# Mutating a nanobody against a VapC family toxin

The target is a VapC family toxin from a type II toxin-antitoxin system of Flavobacteriales. The site is mostly helical, with an adjoining loop and strand, and mixes charged, polar and hydrophobic side chains.

Target sequence, possibly a single domain: MRILIDANIIIYSAHKDKESLRKWLQKQSLSISSINQLEVLGYHKITKEEIVLSKNFFSLCQIISITQTIIEEAIKFRQEKSMSLGDSIVAASAKENNLPIATANIKDFEHI

Starting nanobody: EVQLVESGGGLVQAGGSLRLSCVASGIDISSNIMAWYRQPPGNERDWVATILGEKTAYADSVKGRFTVSRDNAKNTLYLQMNSLEPEDTATYYCWDLQYDIWGQGTLVTVSS

Numbering runs sequentially along each chain and follows no antibody scheme. All structures and mutation effects here come from computational prediction, and none has been measured. Each mutant is made from the current lead, the best binder design up to that point.

1. Serine 31 to threonine in CDR1 comes with alanine 57 to glycine in CDR2. Ser31 rests against target Glu19 and Lys23, and its backbone hydrogen-bonds to Arg22; Ala57 touches target Ser59. The binder is now predicted to bind more readily, and this mutant becomes the current lead. Thr31 adds a hydrogen bond to Glu19, binder Lys55 reaches target Leu60, and binder Asp28 no longer sits near the like-charged Glu19. Any of these may help, so neither mutation takes sole credit.

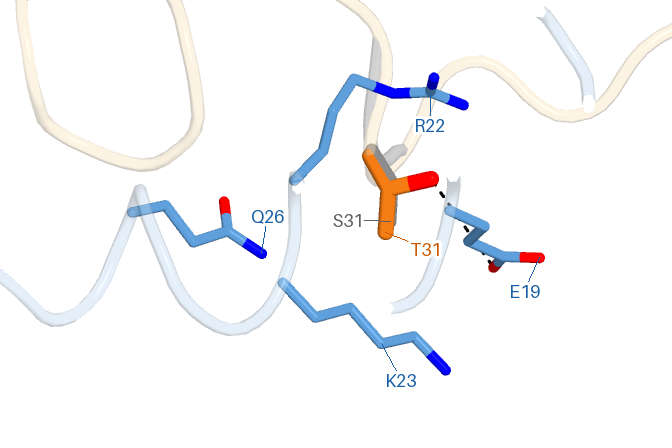
Serine 31 to threonine, with the old side chain gray, the new one orange, and target Glu19, Arg22, Lys23 and Gln26 blue. In every panel, a dashed line is a polar contact in that particular model; some don't hold up in repeat predictions, and the text doesn't count them.

2. This mutant combines threonine 31 to serine, lysine 55 to arginine and glutamine 98 to glutamate. Thr31 bonds to target Glu19, Lys55 to the target's Gln28 backbone, and Gln98 to its Ser13 backbone. The predicted consequence is greatly weakened binding. No reliable pose emerges, so contacts cannot show which mutation is responsible.

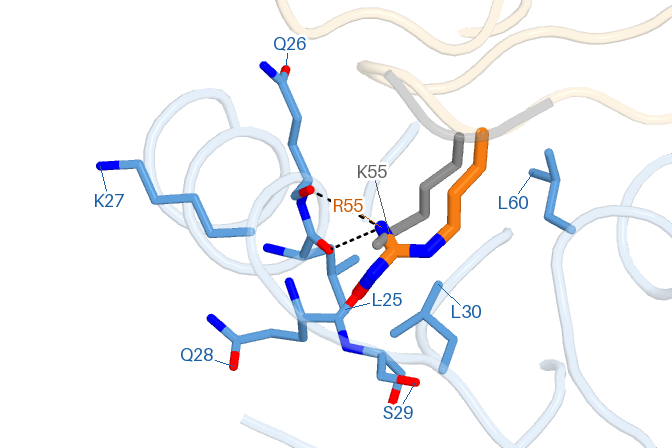
Lysine 55 to arginine, near target Gln26, Gln28, Leu30 and Leu60.

3. Serine 30 to isoleucine is paired with threonine 50 to serine. Ser30 only grazes target Gln26, while Thr50 hydrogen-bonds to target Asn56 and lies against both it and Leu60. Modelled binding is diminished. Ile30 remains peripheral, and Ser50 keeps the bond but loses the packing on Asn56. The missing methyl group is a plausible cause, though it is not tested alone.

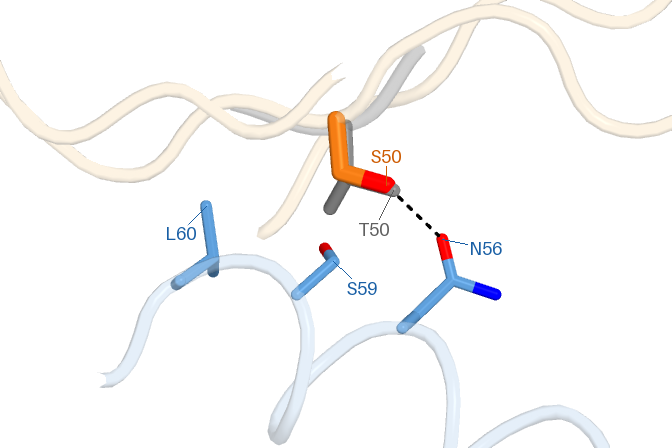
Threonine 50 to serine, with target Asn56, Ser59 and Leu60.

4. Glutamine 98 to arginine changes a CDR3 residue that bonds to the target's Ser13 backbone and leans on Lys16 and Arg22. Against the current lead, this is predicted to be a far poorer binder. Arg98 forms a salt bridge with target Glu19 but brings positive charge close to Arg22, and binder Thr31 and Tyr99 each lose a contact. Repulsion and lost contacts probably outweigh the new ion pair.

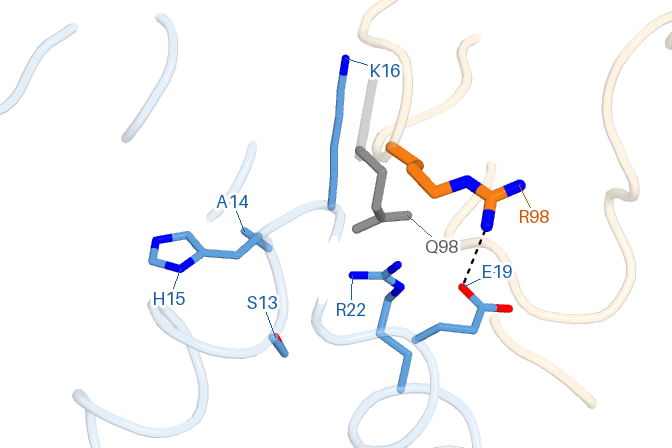
Glutamine 98 to arginine, among target Ser13, Lys16, Glu19 and Arg22.

5. Glycine 57 to threonine adds a side chain where the binder just brushes target Ser59 and Leu60. The mutation is a predicted setback for binding. Thr57 touches Ser59 and bonds to its backbone, but binder Lys55 loses contact with Leu60. That contact is also absent in the starting design, with alanine here, so glycine may leave its neighbour room to settle.

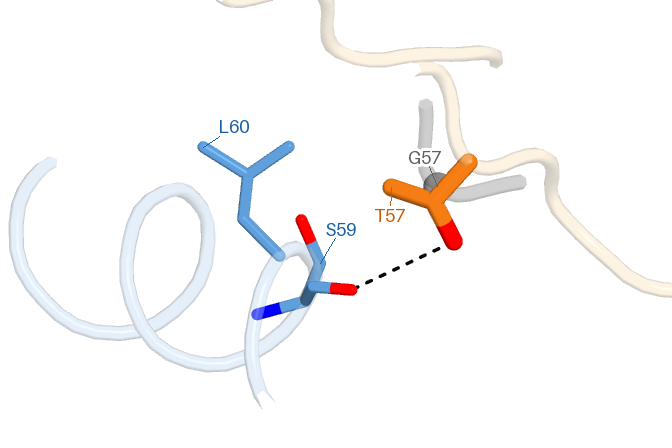
Glycine 57 to threonine, beside target Ser59 and Leu60.

6. Tyrosine 99 to lysine replaces a CDR3 ring that lies against target Lys16. The binder is now expected to bind less readily. Lys99 finds no lasting partner, and binder Ile33 loses its contact with target Phe57. An aromatic ring can cover a lysine's hydrocarbon stem, whereas a second positive side chain probably keeps its distance.

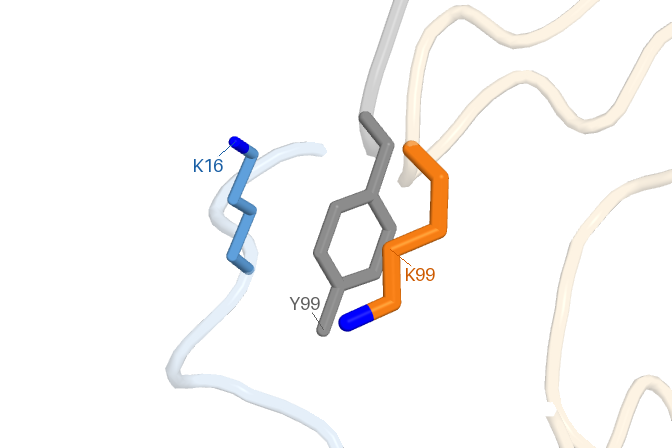
Tyrosine 99 to lysine, with target Lys16.

7. Leucine 52 to tyrosine enlarges a CDR2 residue seated against target Gln26 and Leu60. The computed consequence is much weaker binding. Tyr52 bonds to the target's Arg22 backbone and also reaches Leu25 and Phe57, but binder Lys55 and Gln98 lose their packing on target Gln26 and Lys16, respectively. The ring may gain its contacts at the expense of the surrounding fit.

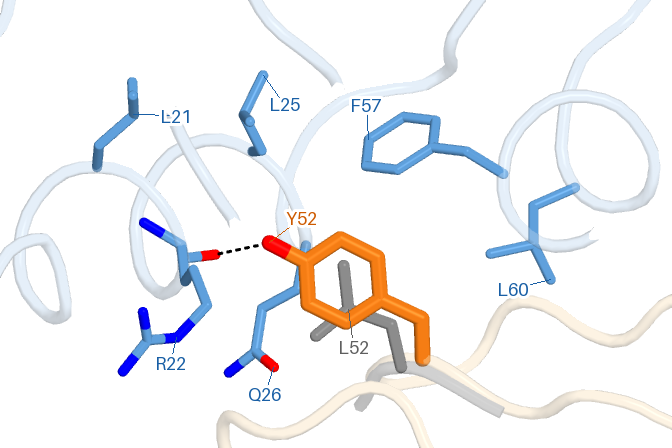
Leucine 52 to tyrosine, amid target Arg22, Leu25, Gln26, Phe57 and Leu60.

8. Threonine 50 to arginine alters the residue that bonds to target Asn56 and touches Leu60. Predicted binding is sharply diminished. The binder cannot be placed with confidence; a long, charged side chain is probably hard to accommodate where the compact threonine sits.

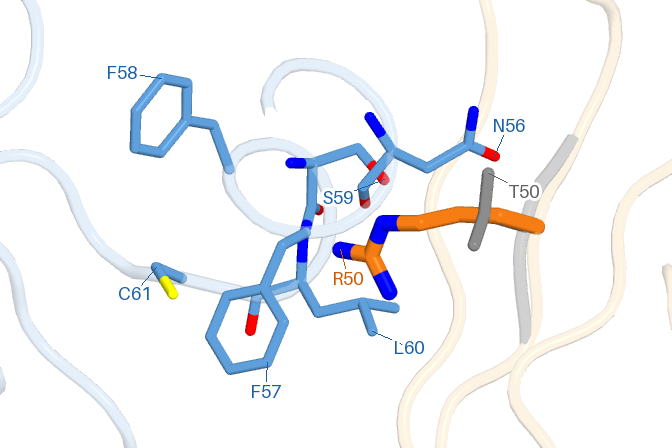
Threonine 50 to arginine, overlaid on the earlier pose near target Asn56, Phe57, Ser59 and Leu60.

9. Threonine 31 to isoleucine, isoleucine 33 to phenylalanine and leucine 52 to alanine come together. Thr31 bonds to target Glu19, Ile33 meets target Phe57, and Leu52 touches target Gln26 and Leu60. The result is predicted to be a far poorer binder than the current lead. Its pose is uncertain, so a lost hydroxyl, crowding and a new cavity all remain conjectures.

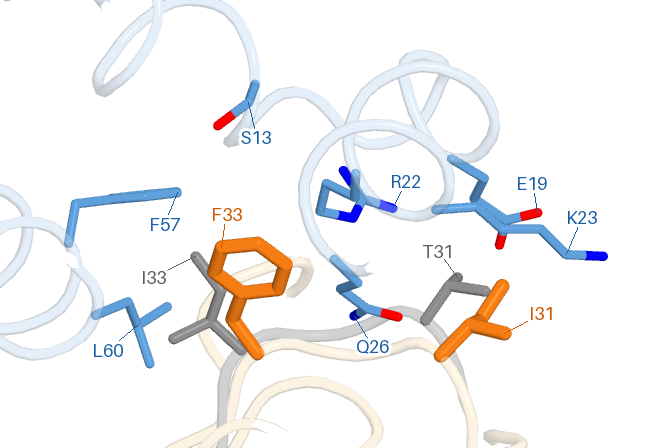
Threonine 31 to isoleucine and isoleucine 33 to phenylalanine, with target Glu19, Arg22, Lys23 and Phe57.

10. Leucine 97 to isoleucine moves the branch point of a CDR3 side chain touching target Ala14 and Leu53. The change is roughly neutral for predicted binding and is not kept. Ile97 rests on target Asn56 instead, and binder Trp47 gains a hydrogen bond to that residue. The gains seem to balance the losses.

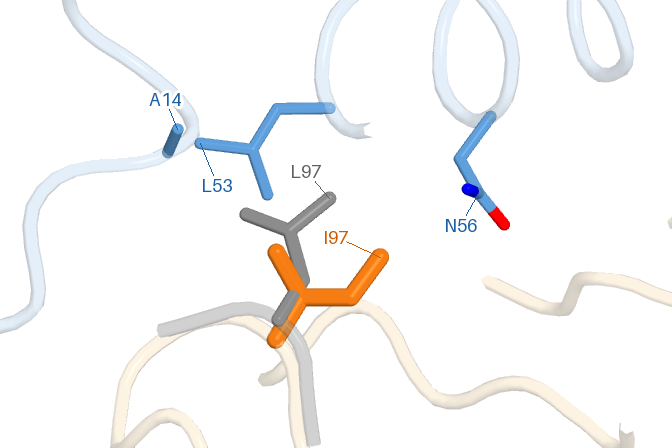
Leucine 97 to isoleucine, near target Ala14, Leu53 and Asn56.

11. This mutant carries isoleucine 51 to methionine, leucine 52 to alanine and leucine 97 to valine. Ile51 scarcely reaches target Leu60, Leu52 covers target Gln26 and Leu60, and Leu97 meets target Ala14 and Leu53. The binder is now predicted to bind far less readily. There is no dependable pose to inspect, but shortening two leucines plausibly removes useful hydrophobic packing.

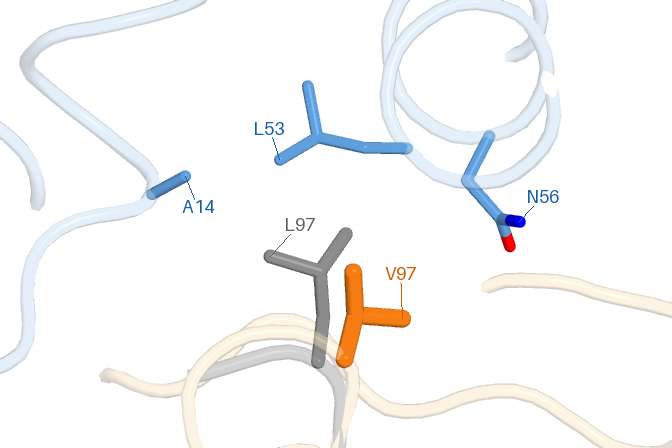
Leucine 97 to valine, superimposed on the earlier pose with target Ala14, Leu53 and Asn56.

12. Threonine 50 to alanine accompanies glutamine 98 to tryptophan. The old residues hydrogen-bond to target Asn56 and the target's Ser13 backbone, respectively. The expected consequence is severely weakened binding. The complex has no trustworthy model, leaving the loss of polar groups and the bulk of tryptophan as possible causes.

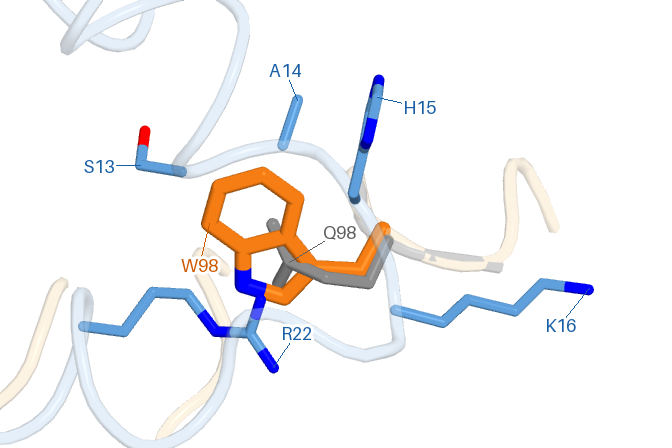
Glutamine 98 to tryptophan, placed on the earlier pose beside target Ser13, Ala14, Lys16 and Arg22.

13. Lysine 55 to asparagine shortens a CDR2 residue that bonds to the target's Gln28 backbone and touches Gln26, Leu30 and Leu60. Modelled binding is enhanced, and the mutant becomes the current lead. Asn55 keeps all these contacts except Gln26, which now hydrogen-bonds to binder Arg70 in the framework. A shorter, neutral residue may preserve the anchor while freeing Gln26 for this partner.

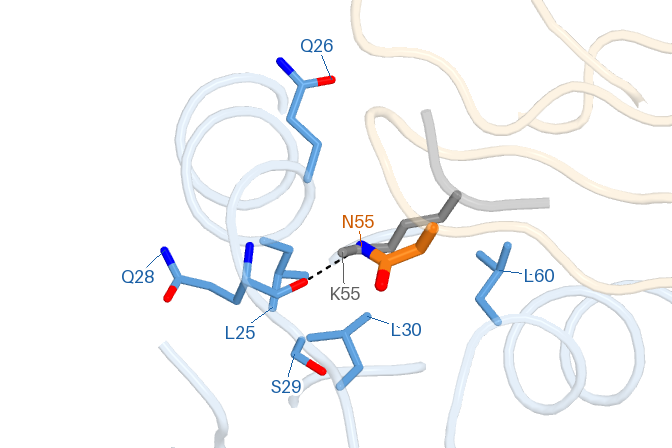
Lysine 55 to asparagine, with target Gln26, Gln28, Leu30 and Leu60.

14. Tryptophan 95 to asparagine joins leucine 97 to threonine. Trp95 lies on target Val52, and Leu97 on target Ala14 and Leu53. Compared with the current lead, the pair is predicted to make a much poorer binder. Asn95 has no stable contact, Thr97 only skims the surface, and binder Asn32, Thr50 and Gln98 lose hydrogen bonds. Small polar residues probably leave this hydrophobic patch uncovered and loosen the wider interface.

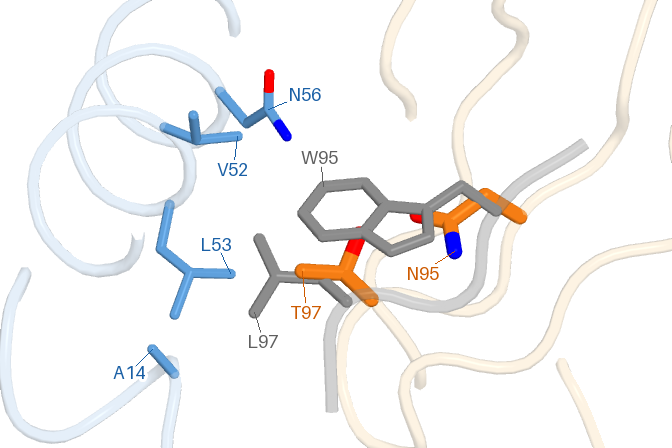
Tryptophan 95 to asparagine and leucine 97 to threonine, near target Ala14, Val52, Leu53 and Asn56.

15. Threonine 31 to arginine, glutamine 98 to leucine and tyrosine 99 to glutamate are combined. In the current lead, Thr31 bonds to target Glu19 and Arg22, Gln98 bonds to the target's Ala14 backbone, and Tyr99 touches target Lys16. Together they are a predicted setback. Arg31 and Glu99 form salt bridges with Glu19 and Lys16, but Arg31 also approaches the positive target Lys23. Leu98 makes no backbone bond, and binder positions 31 and 32 lose their bonds to Arg22. These costs apparently exceed the gains.

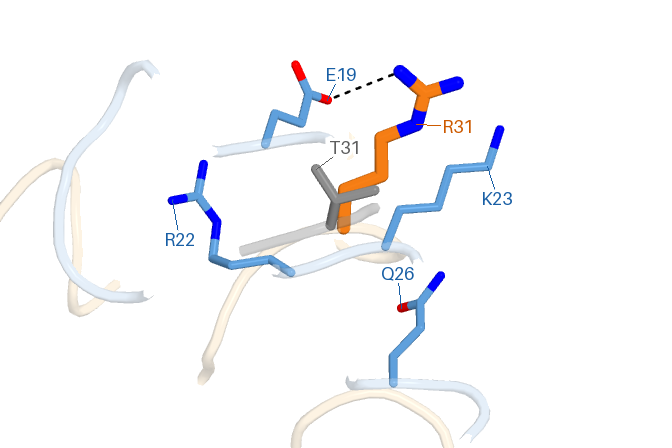
Threonine 31 to arginine, beside target Glu19, Arg22, Lys23 and Gln26.

16. Asparagine 32 to histidine comes with isoleucine 51 to phenylalanine and glutamine 98 to asparagine. Asn32 bonds to target Arg22, Ile51 grazes target Leu60, and Gln98 bonds to the target's Ala14 backbone. The binder is now predicted to bind more readily, and all three are kept. Asn98 hydrogen-bonds to the target's Ser13 and Ala14 backbones and to Arg22, while His32 and Phe51 make little contact. Binder Ser30 and Ile33 gain contacts, although Thr31 leaves target Glu19. The Asn98 network is a likely contributor, but no mutant isolates it.

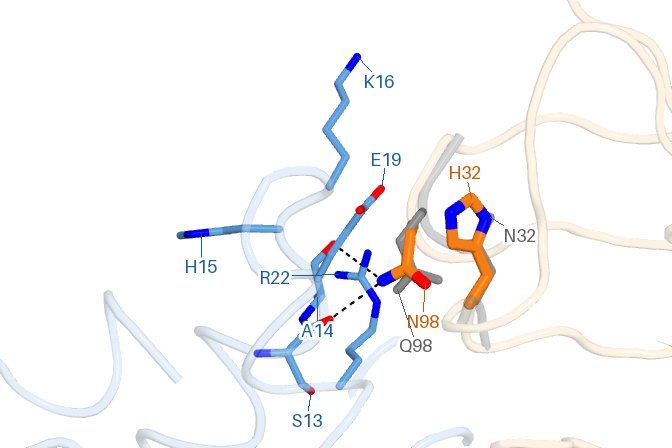
Glutamine 98 to asparagine and asparagine 32 to histidine, with target Ser13, Ala14, Glu19 and Arg22.

Mutant 16 is the best design overall and is predicted to bind far better than the start. It carries Thr31 and Gly57 from mutant 1, Asn55 from mutant 13, and its own His32, Phe51 and Asn98.

Final sequence: EVQLVESGGGLVQAGGSLRLSCVASGIDISTHIMAWYRQPPGNERDWVATFLGENTGYADSVKGRFTVSRDNAKNTLYLQMNSLEPEDTATYYCWDLNYDIWGQGTLVTVSS

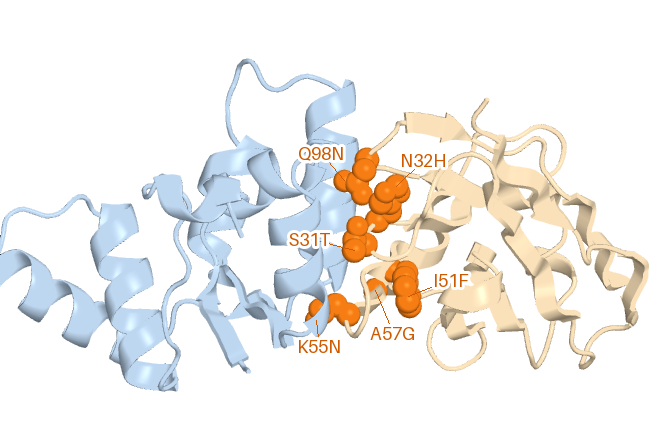
The final complex, with the target pale blue, the binder pale orange and the mutated side chains as orange spheres.

The predictions favor a binder that covers the target's hydrophobic surface with well-sized nonpolar side chains: Ile33 on target Phe57, Leu52 on target Leu60, and Trp95 and Leu97 over target Val52, Leu53 and Ala14. Isoleucine serves about as well at 97, and an aromatic ring at 99 suits target Lys16.

Around this core, they favor compact, neutral hydrogen-bonding residues: Thr50 at target Asn56, Asn55 at the target's Gln28 backbone, Thr31 beside target Arg22 and Lys23, and Asn98 linking target Ser13, Ala14 and Arg22. Glycine is preferred to threonine at binder position 57, and framework Tyr37, Trp47 and Arg70 supply further contacts.

They disfavor positive charge at binder positions 98 and 99, arginine at 50, tyrosine at 52, and small polar residues at 95 and 97 together. On this surface, an added salt bridge or hydrogen bond does not ensure better predicted binding, so each should be weighed against the contacts it displaces.